Side-chain replacements in a minibinder against peptidase M20

The starting design is a helical minibinder of 90 residues that lays its first and third helices against a largely helical patch of peptidase M20 from Myxococcales. All structures and binding effects described here come from computation, and none has been measured.

Target sequence: MLPPVLPLPGTRETLEALLSFDTSPHGGAHLDCACWLIERLAALGFSCRLHRPIESAPPLIEAHRPARGLAGHVVLYGHYDVASCHPDAQGWSTPPQVLTEMEGRWFGRGVADNKGPLAARLMALARLESTPAMTWFIQGEEETGSAVASQVLGERIPALHADLWLDETGYHDHEEGTLRLIARQMGPASQRSLPPDMVMQSLLDDLLLLARCWGIGARLEVRGLNKGAVDGGCPFNYCLPVGARYLALGINDSRSHIHGTDESVPLWTFALHAEELRVVFRWVDRMTRGAS

Starting design: MDARIIRLLVPLFDALIDGDMDEYLRERGLDVSGYSDRFLRKAFDRFARYVNEARRSGDEEALEEVSDPDSSARAFARFAAEYEKEEEED

On binder helix 1, F13 sits among target residues L209, L210, C213 and V279, while D14 and D18 form salt bridges with target arginines. From helix 3, R41 pairs with target D206, F44 rests on C213, and D45 pairs with R212. The N-termini of the two chains also meet. Each variant is made from, and compared with, the best design so far, called the parent sequence. Replacements are always in the binder.

The first variant is I17Y, in helix 1, where the isoleucine lies against target D206 and its backbone hydrogen bonds to R286. I17Y is predicted to leave the binder's hold on the target much looser than that of the parent sequence. The tyrosine hydrogen bonds to target D206, R286 and the V279 backbone, but binder R41 and A48 lose their packing on L209 and R212. The large ring may gain its contacts at the cost of unseating helix 3.

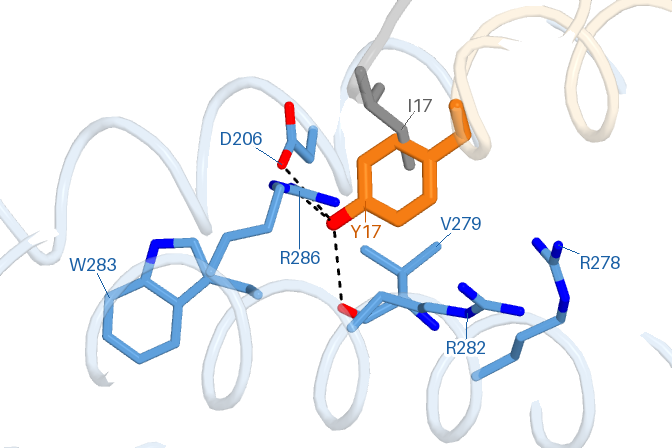
I17Y near target D206, V279, R282 and R286, with the old side chain in gray, the new one in orange and target residues in blue. In every panel, a dashed line is a polar contact in that particular model; only those that persist from model to model count as bonds in the text.

The next variant combines V10E and F13Y in helix 1. V10 only grazes target R278, and F13 occupies the nonpolar patch around L210. The variant shows essentially unchanged binding in the model, and the parent sequence stays. Y13 keeps the ring's packing and hydrogen bonds to the target D206 backbone, while E10 lies near the similarly charged E275. These effects may cancel, or both may be small.

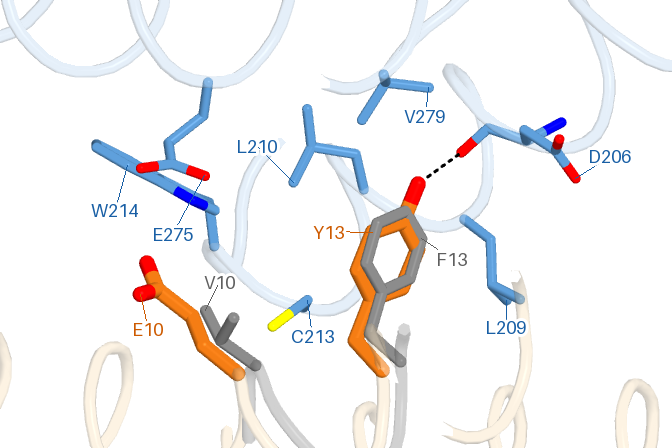
V10E and F13Y with target D206, L209, L210, C213, E275 and V279.

I6L and I17E replace the helix 1 isoleucines that touch target W214 and D206, respectively. Under this variant, interaction with the target is expected to be strongly disfavoured. No reliable bound arrangement emerges. A glutamate beside D206 could be repelled, but its effect cannot be separated from that of I6L.

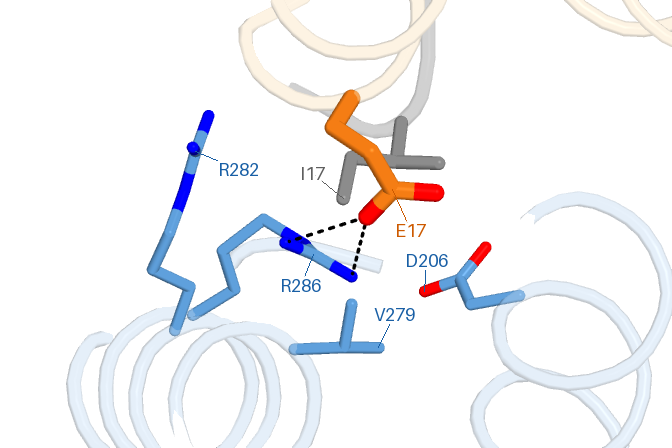
I17E with target D206, V279, R282 and R286.

A3L is paired with I17F. Binder A3 touches target V5 and shares a backbone hydrogen bond with P3, while I17 rests on D206. Predicted binding under these replacements is impaired. L3 reaches target W268 but loses the hydrogen bond, and F17 spreads onto V279, R282 and R286 without the backbone bond to R286. An aromatic ring may again be too bulky at position 17, although A3L could contribute.

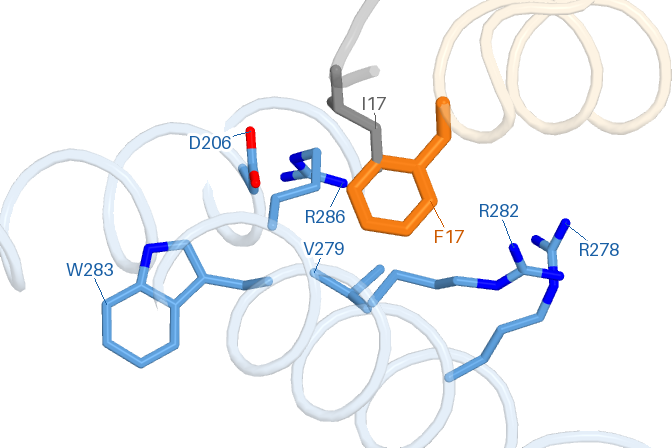
I17F with target D206, V279, R282 and R286.

F44L alters the helix 3 residue that rests on target C213. The replacement leaves the modelled hold on the target tighter, and this variant becomes the parent sequence. Leucine touches both L209 and C213, and binder I6 and V10 gain contacts with target V5 and W214. A branched aliphatic side chain probably fits this surface better than a flat ring does.

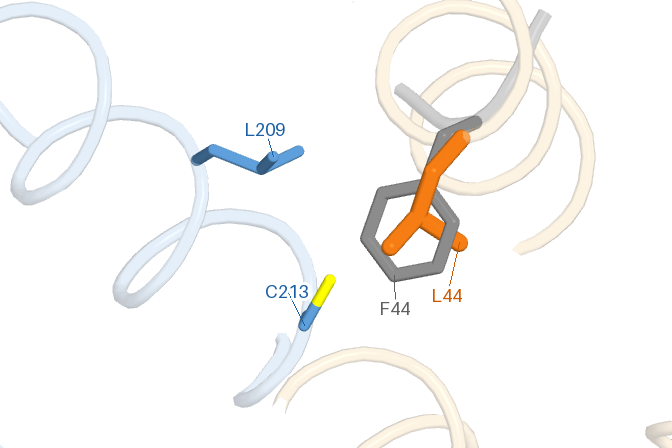
F44L with target L209 and C213.

R41Y and L44A both fall in helix 3. R41 forms a salt bridge with target D206, though it lies near the positive R286, and L44 covers L209 and C213. The variant shows far poorer predicted binding. Y41 hydrogen bonds to target D205 and D206 and leans on L209, which A44 scarcely reaches. The new bonds apparently cannot make up for the combined loss of a charge pair and nonpolar bulk.

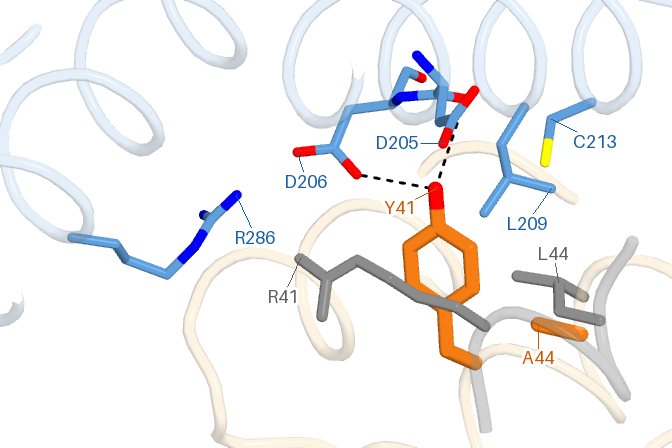
R41Y and L44A with target D205, D206, L209, C213 and R286.

N52H lies farther along helix 3, where the asparagine of the parent sequence hydrogen bonds to the backbone of target R212. Under N52H, interaction is predicted to be favoured, and the replacement is carried forward with F44L. Histidine bonds to the backbone of target C213 and G215 and lies against G215. Glycine leaves the main chain exposed at the end of this target helix, which plausibly suits a flat, polar ring.

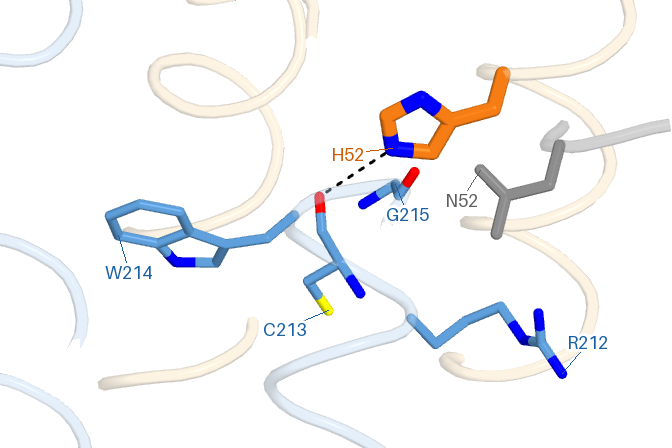
N52H with target R212, C213, W214 and G215.

I17M places an unbranched chain where isoleucine now touches target D206 and R282. Computed binding under I17M is impaired. Methionine retains the D206 contact and the backbone bond to R286 but no longer packs against R282. Taken with the earlier replacements here, this suggests a preference for the compact, branched shape of isoleucine.

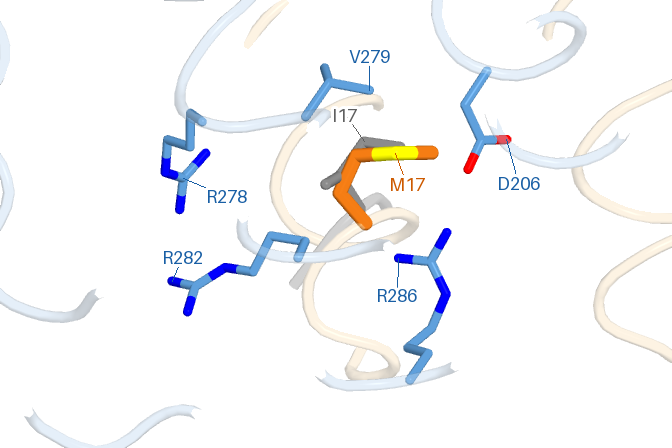
I17M with target D206, V279, R282 and R286.

H52S exchanges the ring that meets target C213 and G215 for a short hydroxyl side chain. It leaves the predicted hold looser than that of the parent sequence. Serine makes no lasting contact with the target. Although it can form hydrogen bonds, it is probably too short to reach the backbone that asparagine and histidine both engage.

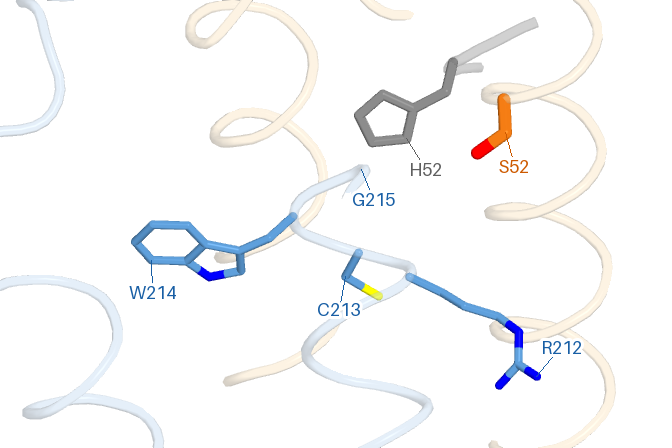
H52S with target R212, C213, W214 and G215.

L44A is now made alone, at the leucine covering target L209 and C213. The variant shows far poorer binding in the model. Alanine has no stable contact, and although binder L16 and I17 pick up L209, F13 loses L210 and V279. L44A is thus enough for a large predicted loss without R41Y, perhaps because the leucine also helps seat helix 1.

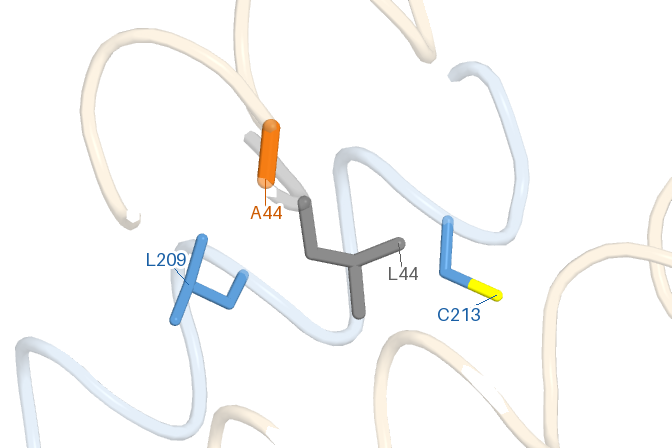
L44A with target L209 and C213.

E89D shortens an acidic residue in helix 5 that has no persistent contact with the target. Under this variant, interaction is expected to be essentially unaffected, and the parent sequence is retained. The aspartate also stays clear of the target, so a conservative change here presumably has little to act on.

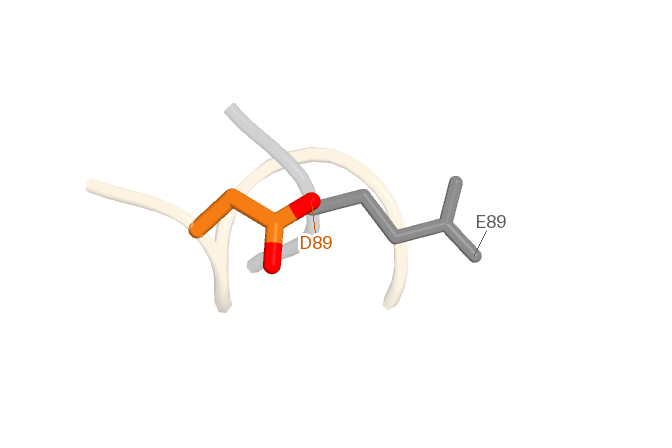
E89D, with no target residue near enough to be drawn.

A3W puts a large ring at the start of helix 1, where alanine now touches target P4. Predicted binding under A3W is preserved, and the replacement is not kept. Tryptophan touches both P4 and V5. This edge of the interface seems to have room for bulk without rewarding it.

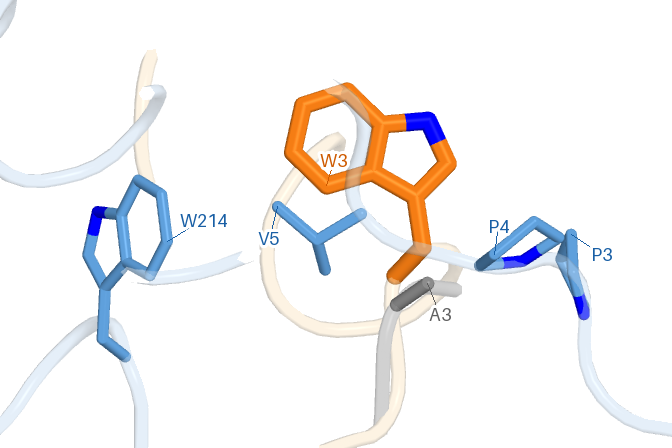
A3W with target P3, P4, V5 and W214.

F13M replaces the ring lodged among target L209, L210, C213 and V279. It leaves the computed hold on the target looser. Methionine keeps L209, L210 and C213 but misses V279. The broad, rigid ring is probably better at spanning the gap between the target helices that carry these residues.

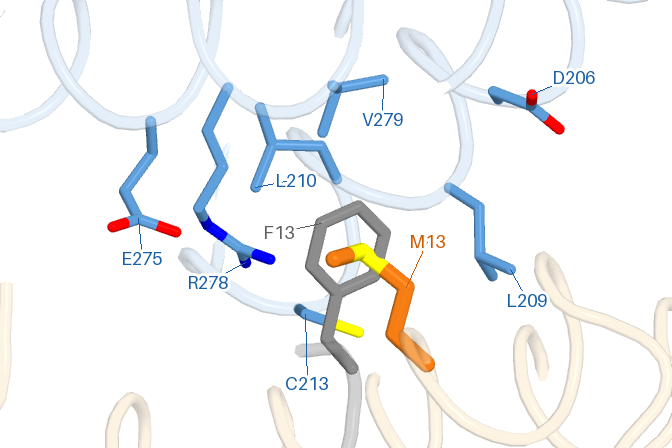
F13M with target L209, L210, C213 and V279.

F13Y, made alone, adds a hydroxyl to the same ring in the same nonpolar patch. The variant shows about the same predicted binding, so F13 remains. Tyrosine retains the packing, including V279, and hydrogen bonds to the target D206 backbone. That bond may only repay the cost of taking the hydroxyl out of water.

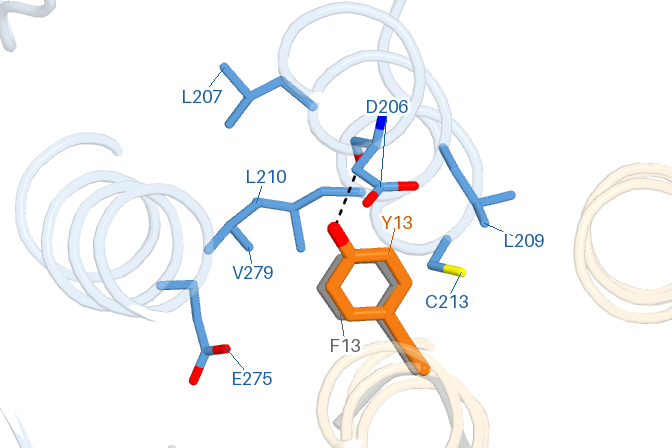
F13Y with target D206, L209, L210, C213 and V279.

F13V and R41V change both that helix 1 ring and the helix 3 arginine that pairs with target D206 and touches L209. Under this variant, interaction is predicted to be strongly disfavoured. The binder cannot be placed on the target with confidence. Valine offers neither the reach of the ring nor the charge of the arginine, though the share due to each replacement is unknown.

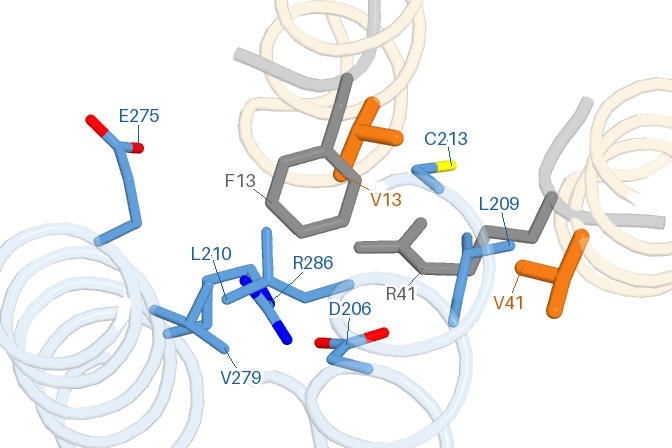
F13V and R41V with target D206, L209, L210, C213 and V279.

P11L, in helix 1, is combined with L30G, in a loop. Neither original residue is in steady contact with the target. Modelled binding under the pair is improved, and both enter the parent sequence. The new residues also lack steady contacts, so direct interactions do not explain the result. Elsewhere, binder V10 and F13 gain packing on target E275 and D206, while M1, R4 and D18 lose some. Removing a proline may make helix 1 more regular, and glycine may ease the loop, but neither can be credited alone.

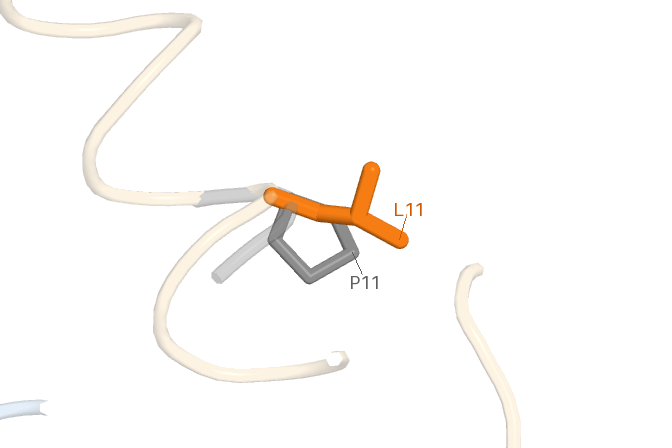
P11L, with no target residue close enough to appear.

L16M and D18S both lie in helix 1, where L16 brushes target L209 and D18 forms salt bridges with R278 and R282. The pair leaves the predicted hold about as it was and is not carried forward. M16 settles against L209, while S18 hardly reaches R282. Added packing may offset the lost salt bridges, or those bridges may contribute little.

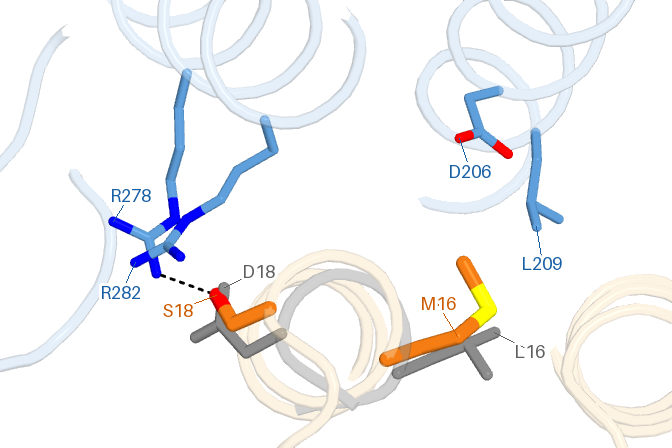
L16M and D18S with target D206, L209, R278 and R282.

The best design overall carries P11L, L30G, F44L and N52H. Its interface is modelled with confidence, and its predicted binding is far better than that of the starting design.

Final design: MDARIIRLLVLLFDALIDGDMDEYLRERGGDVSGYSDRFLRKALDRFARYVHEARRSGDEEALEEVSDPDSSARAFARFAAEYEKEEEED

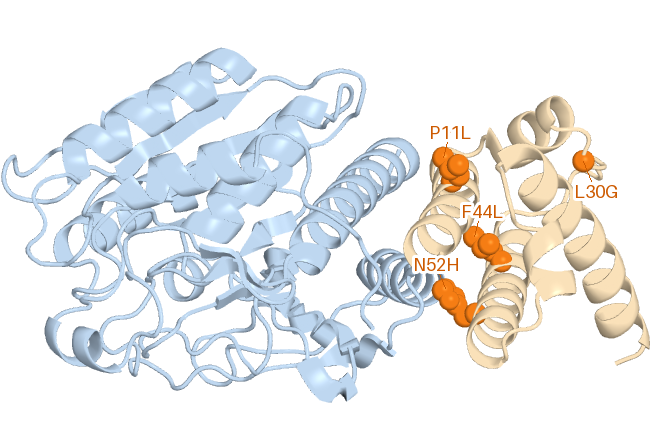
The final complex, with the target in pale blue, the binder in pale orange and side chains that differ from the start as orange spheres.

For this target, the predictions favour a binder that covers the nonpolar patch of L209, L210, C213 and V279 with closely fitted side chains. In the binder, that means an aromatic ring at position 13, either phenylalanine or tyrosine, and leucine at 44, with isoleucine at 17 against target D206 and R282. Histidine is favoured at 52, where it reaches the backbone of target C213 and G215. Around this core, binder R41, D45 and D14 pair with target D206, R212 and R278, although their separate contributions are untested. Leucine at 11 and glycine at 30 are favoured as a pair, apparently indirectly.

The predictions tolerate tryptophan at binder position 3, aspartate at 89, and serine at 18 when methionine is at 16. They argue against giving up the ring at 13, shrinking 44 to alanine or 52 to serine, and placing a bulky or flexible side chain, or possibly an acidic one, at 17. Extra contacts at one position do not by themselves improve predicted binding, which appears to depend on both helices staying well seated.